The target is a biliverdin-producing heme oxygenase from Alphaproteobacteria, or possibly one domain of it. Its site is a largely helical surface where nonpolar patches lie among charged side chains. The starting binder is an 87-residue minibinder.

Target sequence: MHDRIRQGTRAQHERVDAAYAGYDLSTRPDYIQFLQAHRKALWRLEPSWRPVDRAEFTDLAANLDADLDELSARPARPEAVACLDGLAVAYVMRGSRLGGAILRRRIGRGLPGRYMHLPMTLSWPEFTRQLDQVSLDDAIIADARAAFAAFLPTDDR

Starting binder: MSARERLRRALREEDAREVVRAFAELLNEDPIFGYGFDSEELVELALEQLDARGKGKHSDPIEEFREGKNPEEFMAAIRHEVERILR

Structure prediction before any mutation:
């Protein structure tokens, strides 16, 4: 399953990467936008969080909100998307953490880093082993594409 | 040749640098959001993931490898973890 979901979401992954590539995390305005985009995605996907993931993803959201509160920049909670496959959402949510080891070094001095420093208790290799135990289902891949889309920064104005 | 096939080959040939590059390439196929990591940053991400898999048991050989030292000790330290990835 892991190899198939990765291949089936490559275009959506590349679109998210392109959308985030311009954020300079050393600056307060860009870091706020970065955190707000992640927050929007987390809460839009919240109805789809698997029960086994809920405690850990709740901790992520709480630390993200604490950072945004310190920055005086917490937006209203967004409307949720349609309920998606929970494993598909977990793939994207847990995958979003892989760059943390590099990205947290880019955060500007004096900016809060609770969200970016929060360790995951289920490691990516442990998660991908679980994913490899699951039979292929194209509906899971379609839902992973939608979960990636939820991470797109949406509002320029 | 896929990143997984390159990783298997590098492991058989005991080519420490190619093990790390192939693992970095394999990681880069997963959702790493939006940050334009160059090849050196991807290598560092790969080393961080190997260290995490080993729960810190391999931190010294990994650090020496970052310094360009002792590739044989690095391979010995991380072989089991790479074999699990390839399973």
């Amino acid at each position: 399953m892991h190899d198939r979901i990765r291949q089936g979401t490559r275009a959506q992954h590349e679109r998210v990467d392109a959308a985030y590539a311009g954020y300079d995390l050393s600056t307060r305005p860009d870091y706020i936008q970065f955190l707000q985009a992640h927050r929007k995605a987390l809460w839009r996907l919240e109805p789809s969080w698997r029960p086994v993931d809920r405690a850990e993803f709740t901790d992520l959201a709480a630390n993200l909100d604490a950072d945004l509160d310190e920055l005086s920049a917490r937006p209203a909670r967004p409307e949720a998307v349609a309920c998606l496959d929970g494993l598909a959402v977990a793939y994207v949510m847990r995958g979003s953490r892989l760059g943390g080891a590099i990205l947290r070094r880019r955060i500007g001095r004096g900016l809060p880093g609770r969200y970016m420093h929060l360790p995951m208790t289920l490691s990516w290799p442990e998660f991908t082993r679980q994913l490899d135990q699951v039979s292929l289902d194209d509906a899971i891949i379609a839902d992973a594409r939608a979960a990636f889309a939820a991470f797109l920064p949406t509002d320029d104005r | 040749m896929s990143a997984r096939e390159r990783l298997r080959r590098a492991l058989r040939e005991e080519d420490a640098r190619e093990v790390v590059r192939a693992f970095a390439e394999l990681l880069n196929e997963d959702p790493i959001f939006g940050y334009g990591f160059d090849s050196e940053e991807l290598v560092e991400l790969a080393l961080e993931q190997l260290d995490a898999r080993g729960k810190g048991k391999h931190s010294d050989p990994i650090e020496e490898f970052r310094e360009g030292k002792n590739p044989e000790e690095f391979m010995a330290a991380i072989r089991h973890e790479v074999e699990r990835i390839l399973r």

All structures and outcomes here come from computation, not measurement. Each candidate is built on the template, the best design so far. Mutated residues belong to the binder, and the partners they contact belong to the target.

The first candidate has methionine in place of Gly34 and leucine in place of Tyr35. In this binder loop, the glycine backbone hydrogen-bonds to Asp17, while the tyrosine lies against the target's Tyr20, Phe34 and Leu103 and bonds through its backbone to Arg106. The pair is predicted to weaken binding greatly. No reliable pose emerges; the loop may need glycine's flexibility, the aromatic ring, or both.

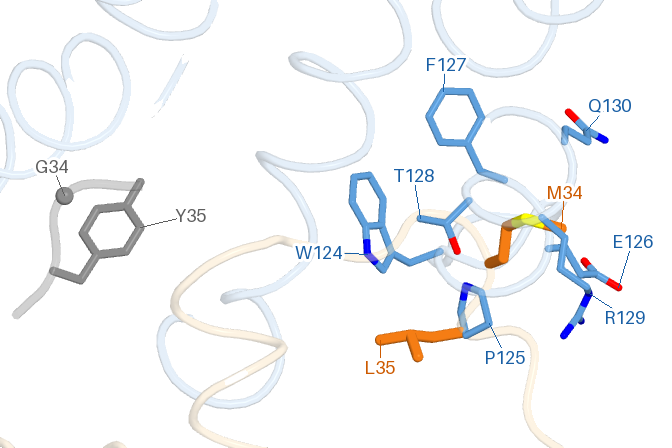
Methionine at 34 and leucine at 35, overlaid on the template's pose with target Trp124 to Gln130; old side chains are gray, new ones orange and target residues blue. Throughout, dashed lines are the polar contacts of just the one model drawn; a bond that most other predictions lack is treated as absent in the text.

The next carries arginine in place of Asp30, which hydrogen-bonds to His2 and Trp124, and aspartate in place of Tyr35. Relative to the template, it is predicted to bind far worse. Its placement is uncertain, but arginine might be repelled by the target's Arg6, and aspartate is a poor substitute for a packed ring.

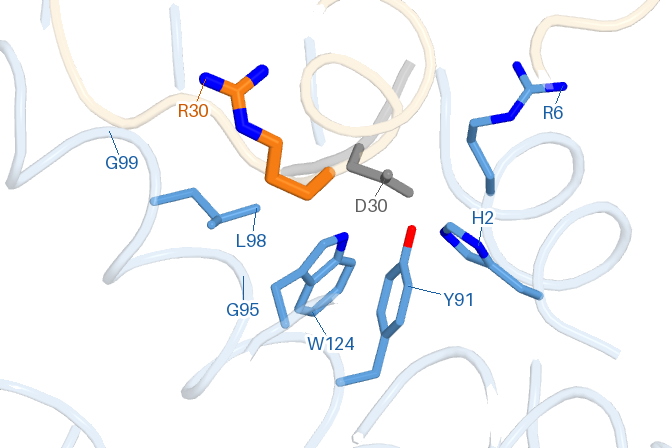
Arginine in place of Asp30, with target His2, Arg6 and Trp124.

Another combines valine in place of Gly34 with glutamate in place of Gln49, a helix residue resting on Leu98. With these mutations, the complex is expected to be much less stable. It cannot be modelled confidently. A branched side chain may strain the loop, or a charge may sit badly beside leucine.

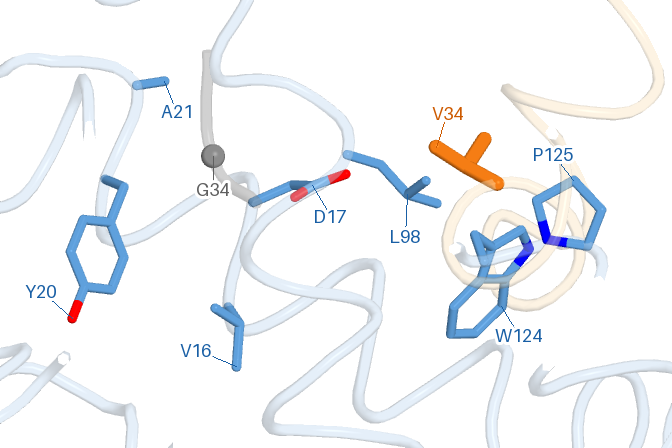
Valine in place of Gly34, overlaid on the template's pose with target Asp17, Tyr20 and Ala21.

Loop residue Phe37 covers Gly99, Ile102, Leu103 and Arg106, and helix residue Glu44 touches Ile102. After valine in place of Phe37 and tyrosine in place of Glu44, predicted binding is weaker. The pose is doubtful, though valine plausibly covers too little of the patch.

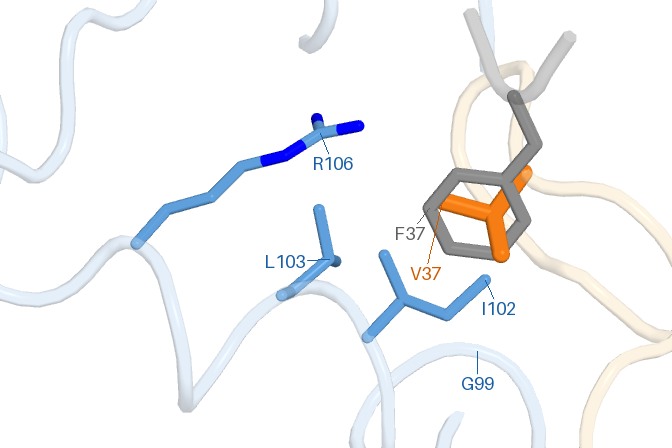
Valine in place of Phe37, with target Gly99, Ile102, Leu103 and Arg106.

Ala52, in the binder's third helix, has no steady partner. The sequence containing methionine in place of Ala52 is predicted to bind more tightly. The longer side chain reaches Met120 and Ser123 in a target loop, probably burying surface that alanine leaves open. The binder's Leu45 also settles on Leu98, while its Glu44 leaves Ile102. This candidate becomes the template.

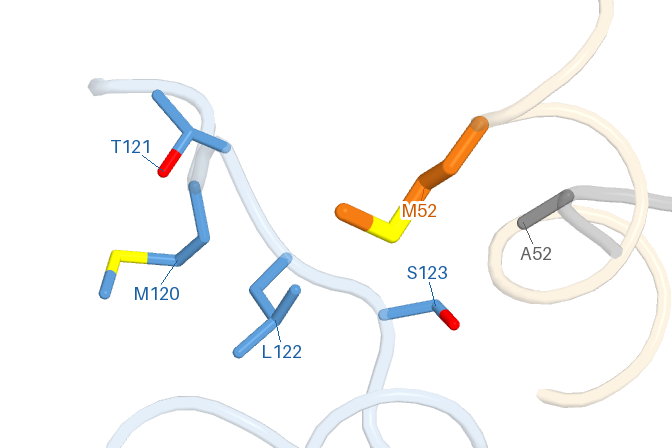
Methionine in place of Ala52, with target Met120 to Ser123.

In the fifth helix come leucine in place of Met75, which makes no lasting contact, and glutamate in place of Arg84, which grazes Arg129. Together they seem to enhance predicted affinity greatly. Leu75 stays clear of the target, the Glu84 backbone hydrogen-bonds to Arg129, and the binder's Lys55 gains a salt bridge with Glu126. Relief of charge repulsion is a likely reason, although neither mutation is tested alone. Both are carried forward.

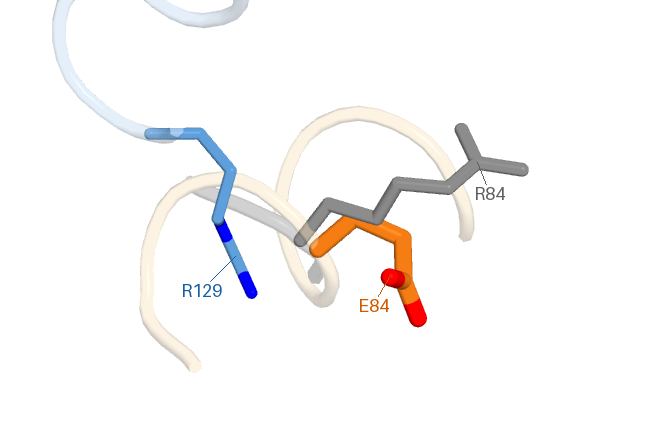
Glutamate in place of Arg84, with target Arg129.

The following candidate has threonine in place of Asp30, the partner of His2 and Trp124, and glutamate in place of Arg87, whose positive charge lies near Arg129. The calculation predicts much weaker binding and gives no trustworthy pose. Since the change at 87 looks electrostatically helpful, suspicion falls on the loss of aspartate, without proof.

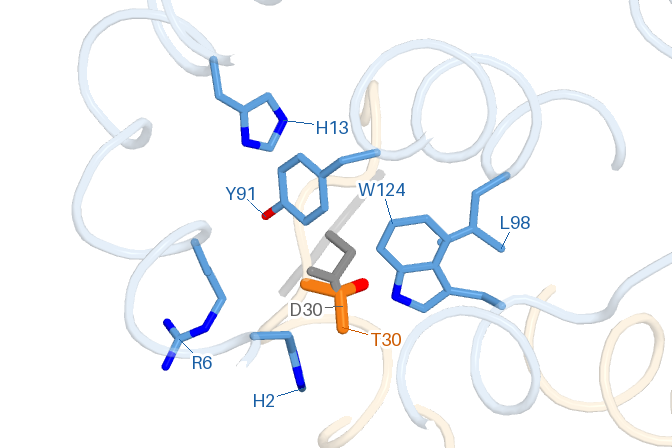
Threonine in place of Asp30, with target His2, Arg6 and Trp124.

Loop residue Phe33 now nestles against Val16, Ser96 and Phe151, and Gln49 touches Leu98 and hydrogen-bonds to the Trp124 backbone. With tyrosine in place of Phe33 and histidine in place of Gln49, the binder is expected to bind far worse. Its position is unresolved. The added hydroxyl may not suit a largely nonpolar pocket, and histidine may miss glutamine's hydrogen bond.

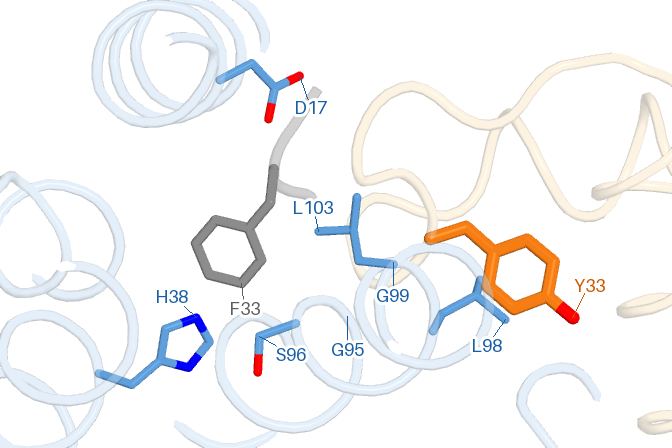
Tyrosine in place of Phe33, overlaid on the template's pose with target His38, Ser96 and Leu103.

If the binder acquires methionine in place of Phe37, which lies on Ile102, Leu103 and Arg106, and valine in place of Gln49, the modelled complex is much less stable. Met37 meets Gly99 and Ile102 but loses Leu103 and Arg106. Val49 touches Pro125 and gives up both Leu98 and the hydrogen bond. Nonpolar character alone apparently cannot replace the original shapes and bonding.

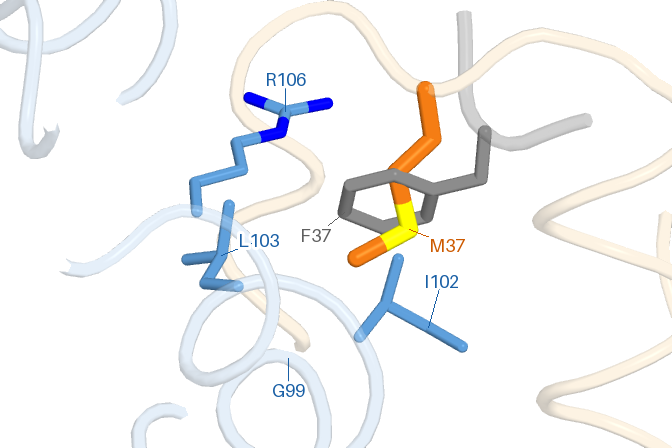
Methionine in place of Phe37, with target Gly99, Ile102, Leu103 and Arg106.

Leu27, in the second helix, leans on Trp124, the residue to which Gln49 hydrogen-bonds. After methionine in place of Leu27 and glutamate in place of Gln49, computed binding is far weaker. No dependable pose results. Glutamate cannot donate a hydrogen bond as glutamine can, though the methionine may share responsibility.

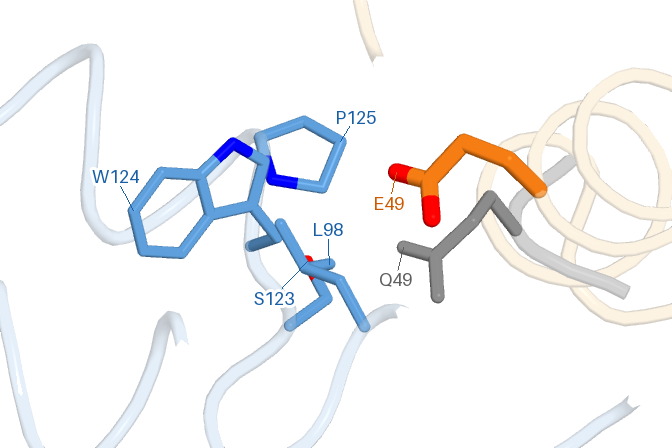
Glutamate in place of Gln49, with target Leu98, Ser123, Trp124 and Pro125.

Glu44 by now forms a salt bridge with Arg105. The sequence containing leucine in place of Glu44 is predicted to bind much more loosely. Even without a credible pose, this lone mutation suggests that the acidic partner for Arg105 matters.

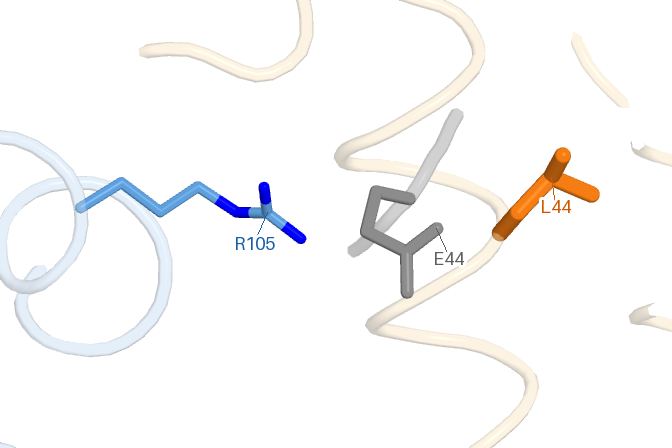
Leucine in place of Glu44, overlaid on the template's pose with target Arg105.

Two loops change with alanine in place of Pro31, which only brushes His13, Gly95 and Leu98, and arginine in place of Lys69, which has no stable contact. The combination seems to enhance predicted affinity. Ala31 touches Leu98 and bonds through its backbone to His13, while Arg69 remains unengaged. The binder's Ile32 gains a backbone-to-backbone bond with Gly95, its Asp30 a salt bridge with Arg6, and its Leu27 contact with Leu98. Removing proline's ring may let the loop seat better, though the mutations are not separated. This is the new template.

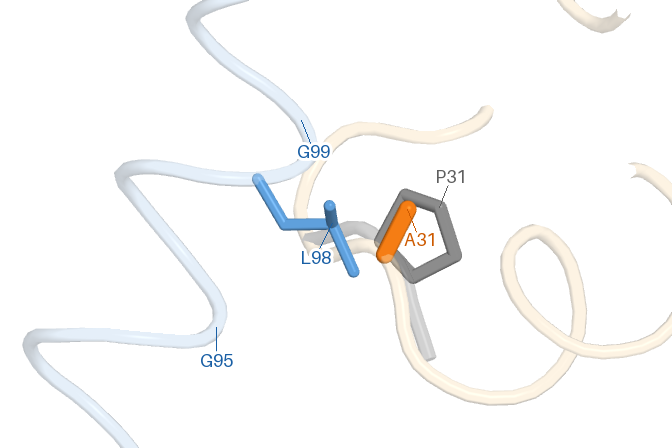
Alanine in place of Pro31, with target Gly95, Leu98 and Gly99.

Leu27 now spans Leu98 and Trp124, and Phe33 fills a pocket lined by Val16, Tyr20, His38, Ser96, Leu103 and Phe151. Alanine in place of Leu27 with leucine in place of Phe33 is predicted to weaken binding greatly. Ala27 loses touch with the target. Leu33 keeps Tyr20, Leu103 and the backbone bond to Asp17 and meets the target's Phe34, but leaves the rest of the pocket. Both replacements are probably too small.

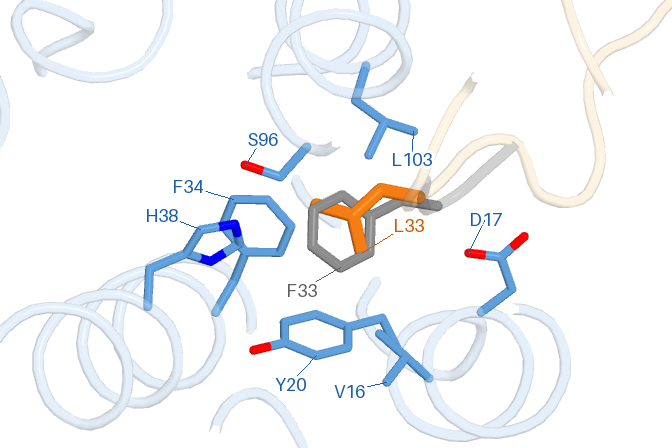
Leucine in place of Phe33, with target Val16, Tyr20, His38, Ser96 and Leu103.

Leucine in place of Phe33 returns with phenylalanine in place of Arg87, the like-charged neighbor of Arg129. This candidate is predicted to bind worse than the template. Leu33 makes the same reduced contacts, and Phe87 finds no partner. An underfilled pocket is the likely cost, and the milder decline hints that Leu27 is worth keeping.

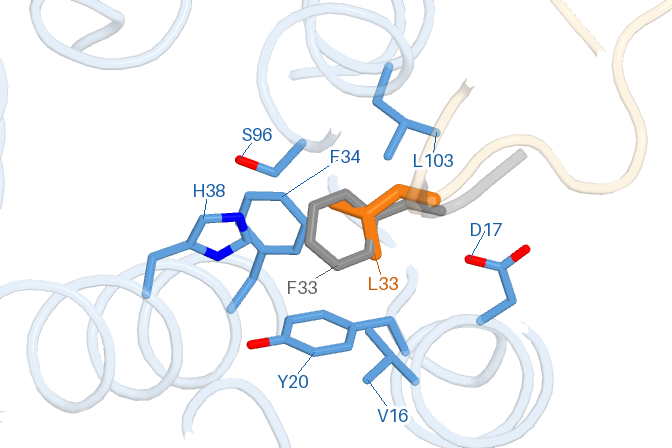
Leucine in place of Phe33, with target Val16, Tyr20, Phe34, Ser96 and Leu103.

Arg53, in the third helix, rests on Glu126 and lies near the positive Arg129. With glutamate in place of Arg53, the complex is expected to be about as stable as before. Glu53 forms a salt bridge with Arg129 and hydrogen-bonds to Ser123 and the Glu126 backbone. However, it approaches the negative charge of Glu126, and the binder's Glu84 loses its backbone bond to Arg129. Gains and losses seem to cancel, and the template stays.

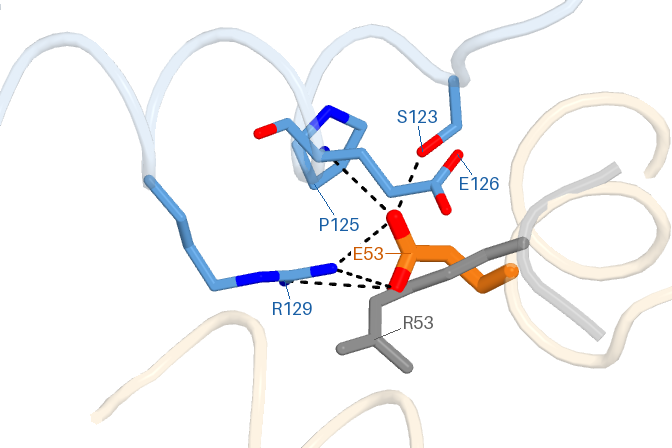
Glutamate in place of Arg53, with target Ser123, Pro125, Glu126 and Arg129.

Asp30 and Glu84 at this stage form salt bridges with Arg6 and Arg129, respectively. After serine in place of Asp30 and methionine in place of Glu84, predicted binding is weaker. Ser30 still bonds to His2 and touches Trp124, but Met84 merely skims Arg129. Losing both salt bridges probably explains the decline.

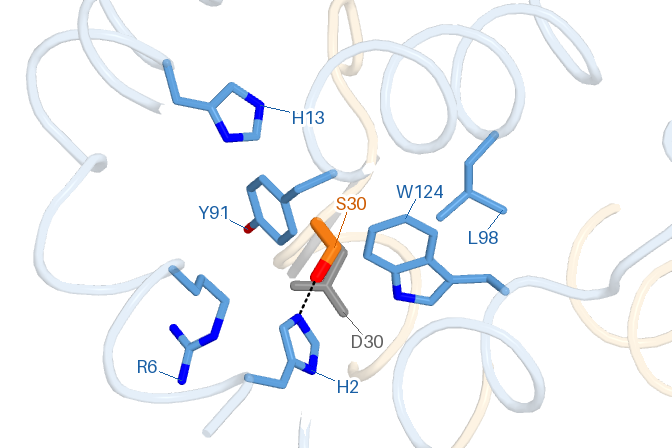
Serine in place of Asp30, with target His2, Arg6 and Trp124.

The best design overall carries Ala31, Met52, Arg69, Leu75 and Glu84. It is predicted to bind far better than the starting binder, with a confidently modelled interface.

Final binder: MSARERLRRALREEDAREVVRAFAELLNEDAIFGYGFDSEELVELALEQLDMRGKGKHSDPIEEFREGRNPEEFLAAIRHEVEEILR

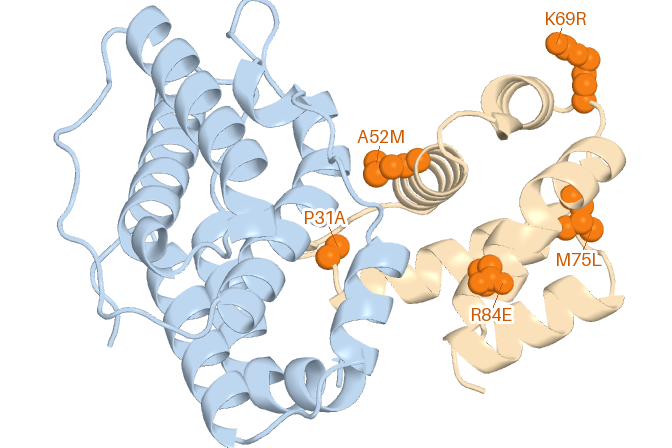
The final complex, with the target pale blue, the binder pale orange and side chains that differ from the start as orange spheres.

Against this target, the predictions favor a closely seated binder loop: alanine at 31, glycine at 34, phenylalanine at 33 for the pocket between Val16 and Phe151, and phenylalanine at 37 over Ile102 and Leu103. From the helices, they favor leucine at 27 against Leu98 and Trp124, glutamine at 49 to bond with the Trp124 backbone, and methionine at 52 to reach Met120. Acidic side chains at binder positions 30, 44 and 84 answer the target's Arg6, Arg105 and Arg129. The evidence is most direct at 44 and 52, since the other preferences rest on paired mutations.

The predictions disfavor shrinking the loop's aromatic side chains, replacing Gln49 or removing those acids. Extra negative charge is not automatically useful: at binder position 53, between the target's Glu126 and Arg129, it brings no computed gain.